User: What is the target, and what are the starting sequences?

Advisor: The target is a HicB family antitoxin from a bacterial type II toxin-antitoxin system, possibly just one domain of it. The binder is a 118-residue nanobody.

Target: MTTKSRPKSLRLTAEVWKEGSMYTAYCRELDLASCGRTIEEAWNNLREVFQIFLKETSQKGTLKELLAEAGLMDQGDRIGRPEHFIGHLELPLPS

Starting nanobody: EVQLVESGGGLVQPGGSLRLSCAASGYTFRLYANGWYRQAPGKGREFVAAIYPGGTIDYADSVKGRFTISRDNSKNTVYLQMNSLRAEDTAVYYCAAERLGRRGERYWGQGTQVTVSS

Predicted starting complex, target first:
Amino acid sequence: MTTKSRPKSLRLTAEVWKEGSMYTAYCRELDLASCGRTIEEAWNNLREVFQIFLKETSQKGTLKELLAEAGLMDQGDRIGRPEHFIGHLELPLPS
Amino acid sequence: EVQLVESGGGLVQPGGSLRLSCAASGYTFRLYANGWYRQAPGKGREFVAAIYPGGTIDYADSVKGRFTISRDNSKNTVYLQMNSLRAEDTAVYYCAAERLGRRGERYWGQGTQVTVSS
């Protein structure tokens, strides 16, 4: 069990919101989603979806191309979207 | 090519049981929500049950406690065990495969008739 590949991590964005009785977890970079009865369940299910996606696309030899199309770049110790900032804007409603 | 093939429908008396099967091919089974919808005559299609990516299961309130969804990942097959059937369960039952996300990829089987009558 010898491999020459360096360990790298993949950094993705996930957001979770409630839809009816379930929470949806969504990754917009790869357009992958999951759901669960709690935020934690939805989050953990999305992690499993990522593992399945990575395995399948690696076996098909399409993983590198799909990550590049999603704008995910080699940043040294991780692959992720460069210069990616996330925040909330709070604006007053018109009176 | 995605294919969903339902089987197991039929005529059954009230209180009886049926087991529906849906054999799936042409997509990565575990990345999709796999489940069942039904459509009674003159009505819209309604959700029955689904297994979501990651294994979470959901049921419509009208079937909770009576129907059980399950799957066999090695056979790419989803099942619906329907117990304590009622006349209002009479419908065409459709197998569905949905990839959650903005692409909205959805596939339907041809449907299988379930009729509950004396």
């Amino acid at each position: 069990m010898t491999t020459k590949s360096r360990p790298k991590s993949l950094r993705l964005t996930a957001e979770v919101w409630k839809e009816g009785s379930m929470y949806t977890a969504y990754c917009r970079e790869l357009d992958l989603a999951s759901c669960g009865r709690t935020i934690e369940e939805a989050w953990n299910n999305l992690r499993e979806v990522f593992q399945i996606f990575l395995k399948e696309t690696s076996q098909k030899g399409t993983l590198k191309e799909l990550l590049a199309e999603a704008g995910l770049m080699d940043q040294g110790d991780r692959i992720g979207r460069p210069e990616h900032f996330i925040g909330h804007l709070e604006l007053p409603l018109p009176s | 090519e995605v294919q969903l093939v339902e089987s197991g429908g039929g005529l059954v008396q009230p209180g009886g049981s049926l087991r529906l099967s849906c054999a799936a091919s042409g997509y990565t089974f575990r990345l999709y929500a796999n489940g069942w919808y039904r459509q009674a005559p003159g009505k819209g299609r309604e959700f029955v049950a689904a297994i979501y990516p990651g294994g979470t299961i959901d049921y419509a309130d009208s079937v909770k406690g009576r129907f059980t969804i399950s799957r066999d990942n090695s056979k790419n097959t989803v099942y619906l065990q329907m117990n304590s059937l009622r006349a209002e369960d009479t419908a065409v039952y459709y197998c569905a495969a949905e990839r959650l996300g903005r692409r909205g990829e959805r596939y339907w089987g041809q449907g299988t008739q379930v009729t509950v009558s004396s």

User: What does the site look like?

Advisor: The target's strands contribute Met22, Tyr26 and the stretch from Asp31 to Gly36, with Leu30 and Arg37 in loops. Its helical part offers polar Glu41, Asn45, Glu48 and Glu56 alongside hydrophobic Val49, Ile52 and Phe53. Numbering runs sequentially along each chain, without an antibody scheme.

All structures and outcomes here are predicted by models, and none has been checked by experiment. Each variant is compared with the template, the best design so far, which is initially the starting nanobody.

User: What does Pro53Ala/Tyr59Leu/Gly101Thr do to the nanobody?

Advisor: It changes two CDR2 residues and one in CDR3. The starting design has no reliable placement on the target, so their contacts are unknown. This variant is expected to be a weaker binder. It also lacks a clear pose, leaving no contacts to explain the result.

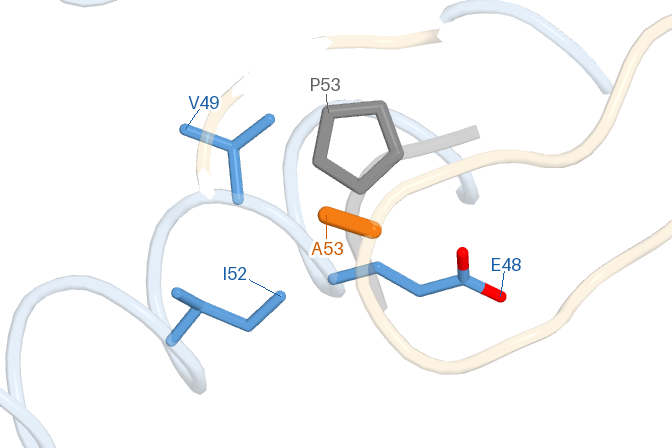
Pro53Ala near the target's Glu48, Val49 and Ile52, with the designs superposed, the old side chain gray, the new one orange and target residues blue. The close-ups each come from a single predicted structure, whose polar contacts are dashed; only those that persist from model to model count as bonds in the text.

User: How about Ile57Val in CDR2 with Arg102Tyr in CDR3?

Advisor: Neither original residue has a known partner. A weaker binder is predicted. The mutations shorten a hydrophobic side chain and trade a positive charge for a ring, but the binding mode stays unresolved.

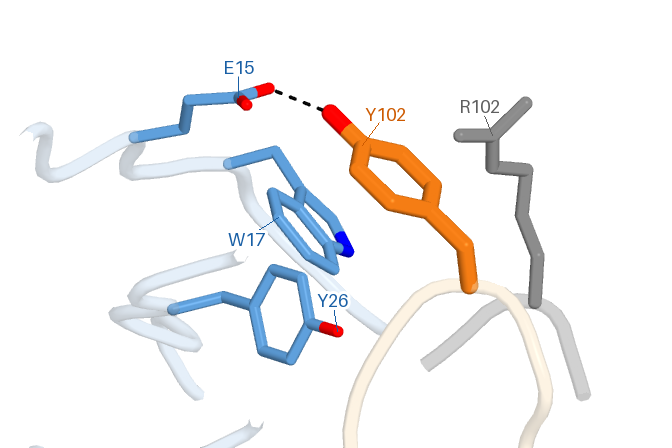
Arg102Tyr near the target's Glu15, Trp17 and Tyr26, with the designs superposed.

User: And Thr56Ile/Asp58Tyr?

Advisor: These replace two polar CDR2 residues, again with unknown contacts. The variant is expected to bind more weakly. The larger, more hydrophobic pair brings no dependable pose, so the cause is unclear.

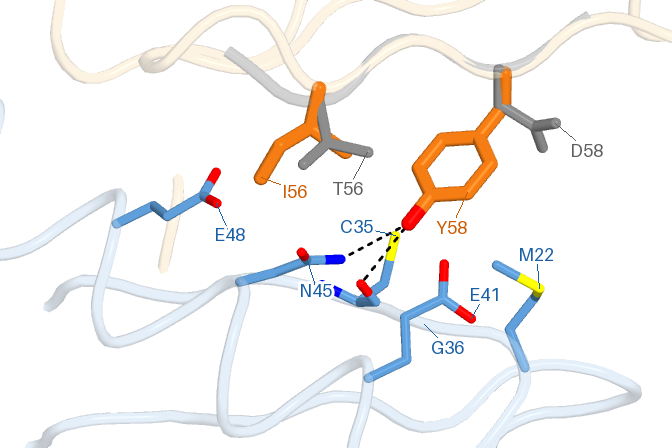
Thr56Ile/Asp58Tyr near the target's Met22, Cys35, Glu41 and Asn45, with the designs superposed.

User: What happens with Gly54Leu/Arg102Pro?

Advisor: Gly54 in CDR2 and Arg102 in CDR3 have no assignable contacts. The prediction is a weaker binder, so the starting design remains the template. Both mutations restrict the backbone, though without a pose that is only a guess at the reason.

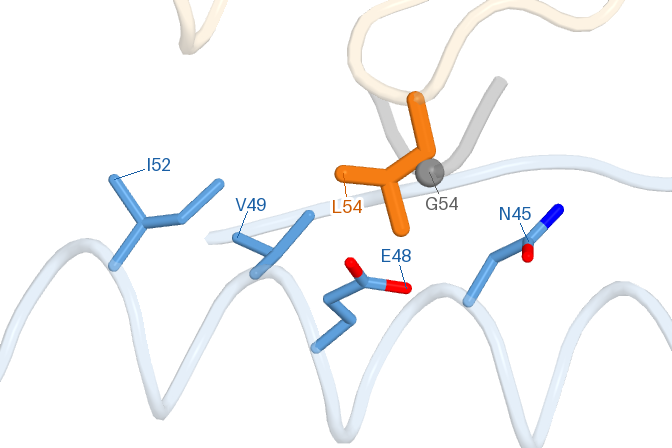
Gly54Leu near the target's Asn45, Glu48, Val49 and Ile52.

User: What about Leu31Met/Ile57Asp/Leu100Met?

Advisor: This changes one hydrophobic residue in each CDR, none with an established partner. The variant is expected to be a much stronger binder and becomes the template.

A defined pose now appears. The binder's Met31 rests against the target's Ile52 and Phe53, and its Met100 lies along the target's Ala33, Ser34 and Cys35. Its Asp57 makes a salt bridge and a backbone hydrogen bond with the target's Arg37. Flexible methionines may fit these surfaces better than branched leucines, while aspartate supplies a complementary charge. The three arrive together, so none can take the credit alone.

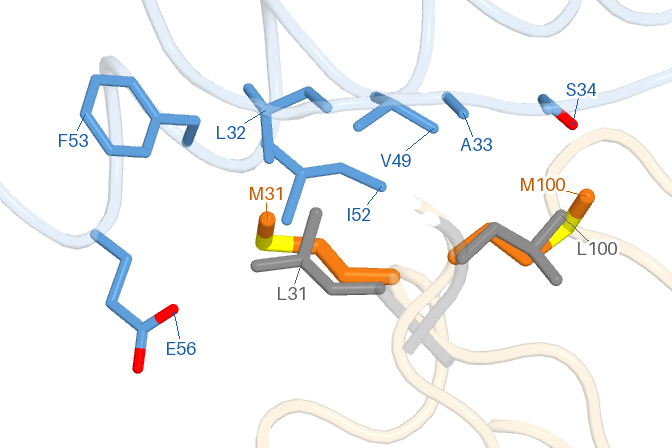
Leu31Met and Leu100Met near the target's Ala33, Ser34, Ile52 and Phe53.

User: From that template, what does Arg30Ile/Gly54Asp/Arg103Lys do?

Advisor: Arg30 in CDR1 forms a salt bridge with the target's Glu48 and leans on its Ile52. Gly54 grazes the target's Asn45 and Glu48, while Arg103 in CDR3 has a salt bridge and a backbone hydrogen bond to the target's Asp31. A much weaker binder is expected, and the pose becomes uncertain. Removing a positive partner for Glu48 while placing a negative charge beside it is a plausible cause.

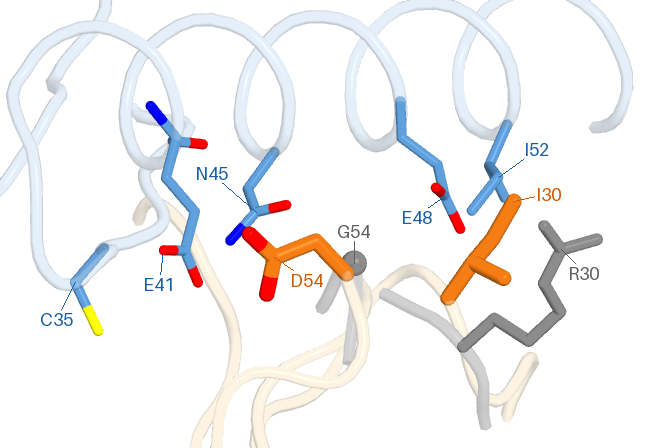
Arg30Ile/Gly54Asp near the target's Asn45, Glu48 and Ile52, overlaid on the template's pose.

User: What if Asp57Thr/Met100Leu goes in?

Advisor: Asp57 pairs with the target's Arg37, and Met100 covers the target's Ala33 to Cys35. This variant is predicted to be a weaker binder. Thr57 keeps the backbone hydrogen bond but cannot form the salt bridge, and Leu100 reaches only Ala33 and Ser34. The binder's Arg103 also loses its bonds to the target's Asp31. Any of these losses could contribute.

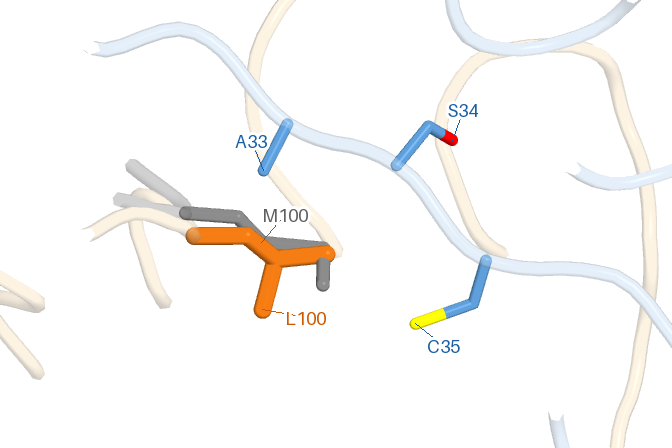
Met100Leu beside the target's Ala33, Ser34 and Cys35.

User: And Thr56Val/Met100Leu?

Advisor: Thr56 sits against the target's Met22, Gly36, Arg37 and Glu41, and hydrogen-bonds to its Glu41 and Asn45. Met100 lies along the target's strand. The expected result is a much weaker binder with no reliable pose. Valine resembles threonine in shape but lacks its hydroxyl. Since Leu100 still allows a pose in the previous variant, suspicion falls on those missing hydrogen bonds.

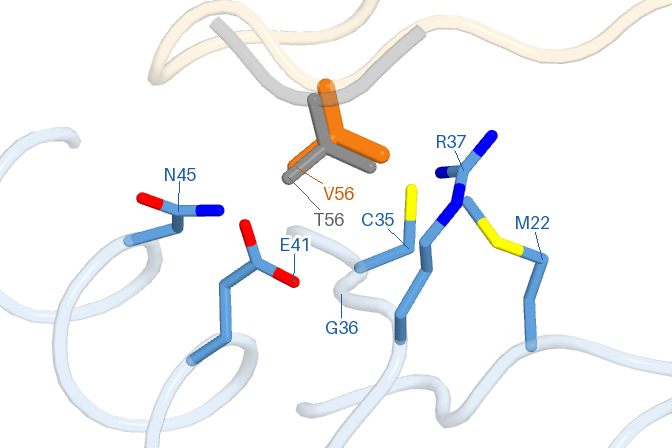
Thr56Val among the target's Met22, Gly36, Arg37, Glu41 and Asn45.

User: How does Gly101Asn/Arg102Gly fare?

Advisor: Gly101 brushes the target's Tyr26, Asp31 and Ala33. Arg102 packs against and hydrogen-bonds to that Tyr26 and makes a backbone hydrogen bond to Asp31, although it lies near the target's similarly charged Arg28. Binding is predicted to be much weaker, with no settled pose. Losing the Tyr26 contact or reshaping CDR3 may outweigh any relief from charge repulsion.

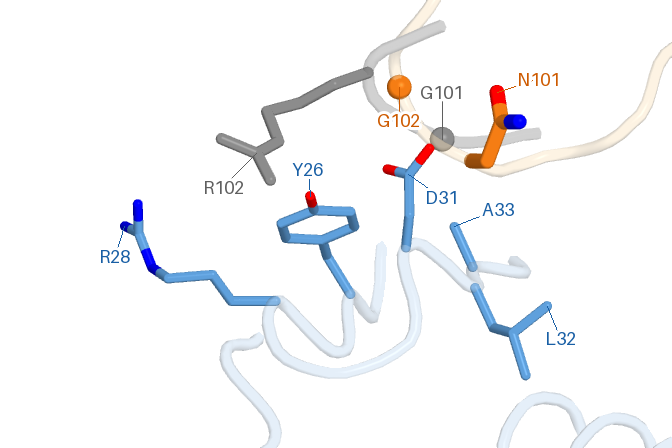
Gly101Asn/Arg102Gly near the target's Tyr26, Arg28, Asp31 and Ala33, overlaid on the template's pose.

User: What about Thr28Ser/Gly101Ser?

Advisor: Thr28 in CDR1 touches and hydrogen-bonds to the target's Glu56, and Gly101 makes only glancing contacts. This one is expected to be a weaker binder. Ser28 keeps the hydrogen bond but loses the packing. Ser101 now rests on the target's Asp31, and the binder's Met100 gains a backbone-to-backbone hydrogen bond with the target's Ala33. The added contacts do not explain the decline, which may reflect the missing methyl group at 28 or lost flexibility at 101.

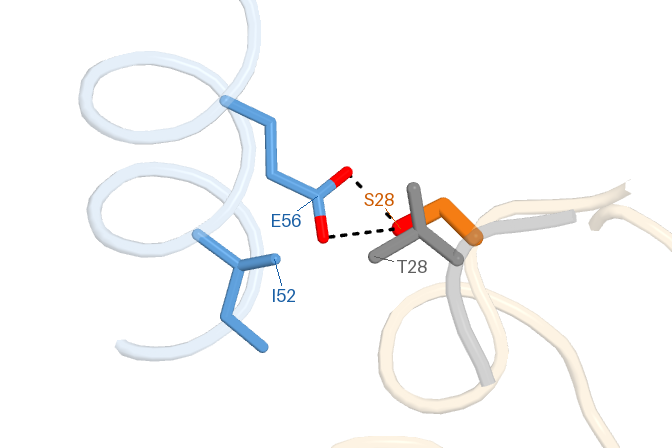
Thr28Ser near the target's Ile52 and Glu56.

User: What does Pro53Leu/Gly54Ala/Asp58Asn do?

Advisor: In CDR2, Pro53 makes a backbone hydrogen bond to the target's Ser34 and packs against its Val49. Gly54 skims the target's Asn45 and Glu48, and Asp58 skims its Met22 and Arg37. The variant is expected to be a far weaker binder, and its placement becomes unclear. Proline followed by glycine often shapes a tight turn, which these mutations may disrupt.

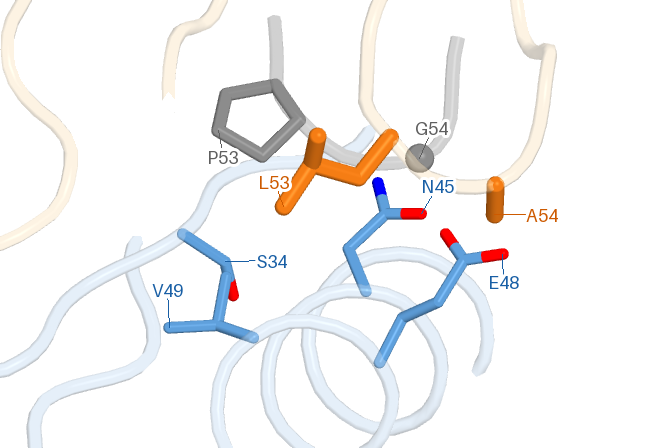
Pro53Leu/Gly54Ala near the target's Ser34, Asn45, Glu48 and Val49.

User: And Arg30Val/Gly54Ala/Gly101Ser?

Advisor: Arg30 contacts the target's Glu48 and Ile52, while both glycines touch the target only lightly. A much weaker binder is predicted, without a dependable pose. Ser101 is compatible with a pose in an earlier variant, which points toward the lost salt bridge or crowding at 54. As before, the binder's positions 30 and 54 change together, so their effects cannot be separated.

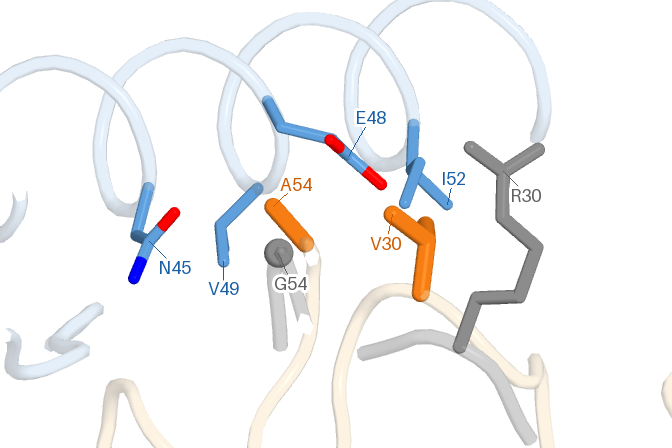
Arg30Val/Gly54Ala near the target's Asn45, Glu48, Val49 and Ile52, overlaid on the template's pose.

User: What happens with Thr56Ile/Gly101Asn?

Advisor: Thr56 hydrogen-bonds to the target's Glu41 and Asn45, and Gly101 lies lightly against its strands. This pair is expected to make a much weaker binder. No clear pose survives. Isoleucine adds bulk and cannot replace the hydroxyl's bonds, though Asn101 also appears in another variant that loses its pose and may share the blame.

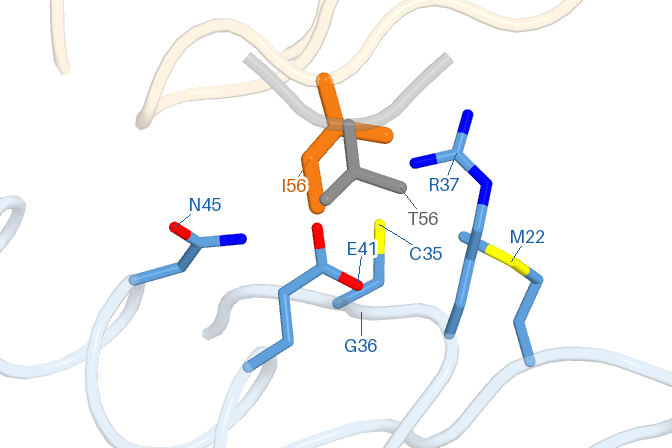
Thr56Ile among the target's Met22, Gly36, Arg37, Glu41 and Asn45.

User: How about Thr28Met/Arg30Leu/Thr56Gly?

Advisor: The old residues all make polar contacts with the target: Thr28 with Glu56, Arg30 with Glu48, and Thr56 with Glu41 and Asn45. The prediction is a far weaker binder whose position is uncertain. None of the new residues has a side chain suited to pairing with these glutamates, which probably removes several anchors at once.

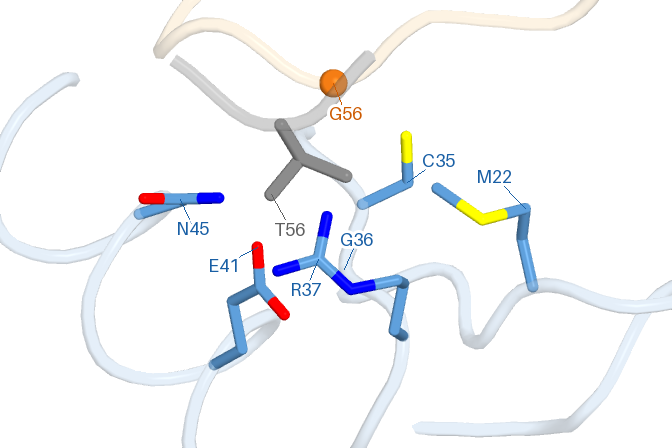
Thr56Gly among the target's Met22, Gly36, Arg37, Glu41 and Asn45.

User: What does Arg99Tyr/Arg103Lys do?

Advisor: Both CDR3 arginines form salt bridges with the target's Asp31. Arg99 also hydrogen-bonds to that residue's backbone, and Arg103 makes a backbone hydrogen bond with it. The variant is expected to be a stronger binder and becomes the template.

Both salt bridges disappear, yet both hydrogen bonds persist. Tyr99 packs against Asp31, and the binder's Pro53 gains packing against the target's Ser34. Close fit may matter more here than charge, though neither mutation is seen alone.

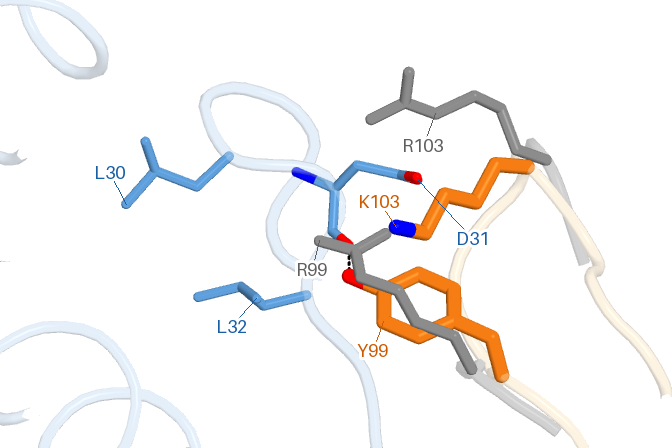
Arg99Tyr/Arg103Lys beside the target's Leu30, Asp31 and Leu32.

User: And Thr28Val/Asn34Gln on that template?

Advisor: Here Thr28 rests against the target's Glu56 without the earlier hydrogen bond, and the binder's Asn34 in CDR1 has no consistent target contact. A stronger binder is predicted, so both mutations carry forward. Val28 keeps the packing, and Gln34 likewise has no lasting partner on the target. The contacts do not explain the gain. The hydroxyl at 28 seems dispensable, and Gln34 might act within the nanobody.

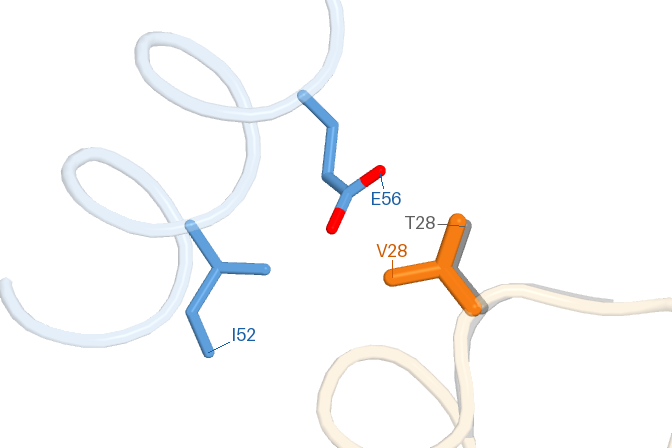
Thr28Val near the target's Ile52 and Glu56.

User: What about Thr56Gln/Tyr99Arg?

Advisor: Thr56 nestles against the target's Met22, Gly36 and Glu41 and bonds to its Glu41 and Asn45. Tyr99 packs against the target's Asp31 and bonds to its backbone. This variant is expected to be a much weaker binder, with no reliable pose. Arg99 supports a pose in an earlier template, making Gln56 the likelier cause. Glutamine can form hydrogen bonds but may be too long for this spot.

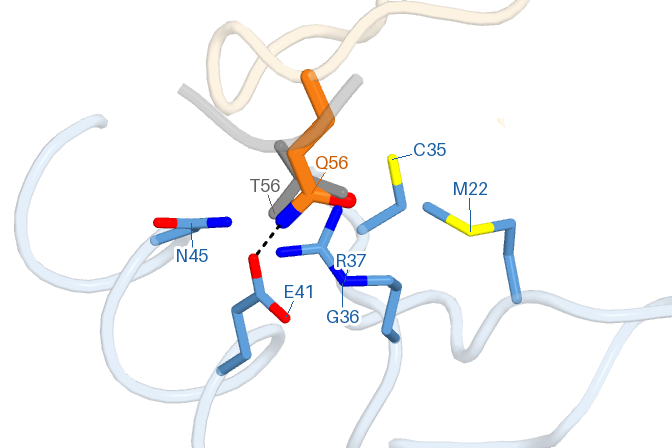
Thr56Gln among the target's Met22, Gly36, Arg37, Glu41 and Asn45.

User: Which design comes out best overall?

Advisor: The one carrying Thr28Val/Leu31Met/Asn34Gln/Ile57Asp/Arg99Tyr/Leu100Met/Arg103Lys. It is expected to be a much stronger binder than the starting nanobody, although confidence in its modelled interface is only moderate.

Final nanobody: EVQLVESGGGLVQPGGSLRLSCAASGYVFRMYAQGWYRQAPGKGREFVAAIYPGGTDDYADSVKGRFTISRDNSKNTVYLQMNSLRAEDTAVYYCAAEYMGRKGERYWGQGTQVTVSS

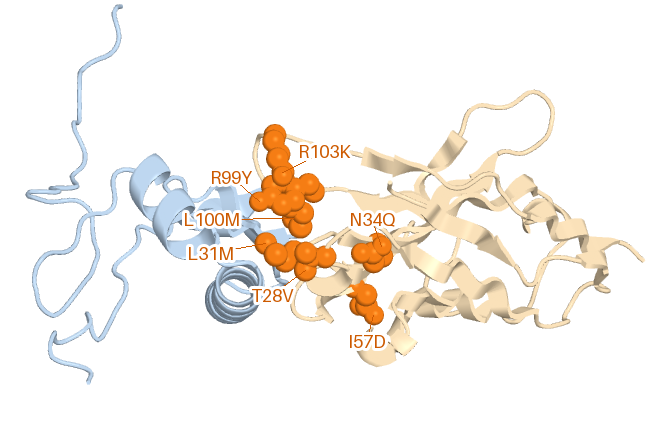
The final complex, with the target pale blue, the binder pale orange and side chains that differ from the start as orange spheres.

User: So what does this target want from a binder?

Advisor: The predictions favor a binder that spans the helical surface and the strands. In CDR1, that means compact Val28 against the target's Glu56, positive Arg30 for its Glu48, and flexible, hydrophobic Met31 on its Ile52 and Phe53.

In CDR2, they favor aromatic Tyr52, never varied, on the target's Met22 and Cys35, and Pro53 against its Ser34 and Val49, followed by Gly54. Position 56 appears to need threonine's small size and hydroxyl for the target's Glu41 and Asn45. Asp57 holds the target's Arg37, though only by a backbone hydrogen bond in the final model.

In CDR3, they favor Met100 along the target's Ala33 to Cys35 and Arg102 against its Tyr26. Tyr99, Arg102 and Lys103 all hydrogen-bond to the target's Asp31, where a salt bridge seems unnecessary.

The predictions argue against replacing the binder's Thr56, making its Arg30 hydrophobic, removing its Arg102, or adding side chains at its Gly54 and Gly101. Every variant combines mutations, so these preferences are inferences, best supported where a pattern repeats, as at Thr56.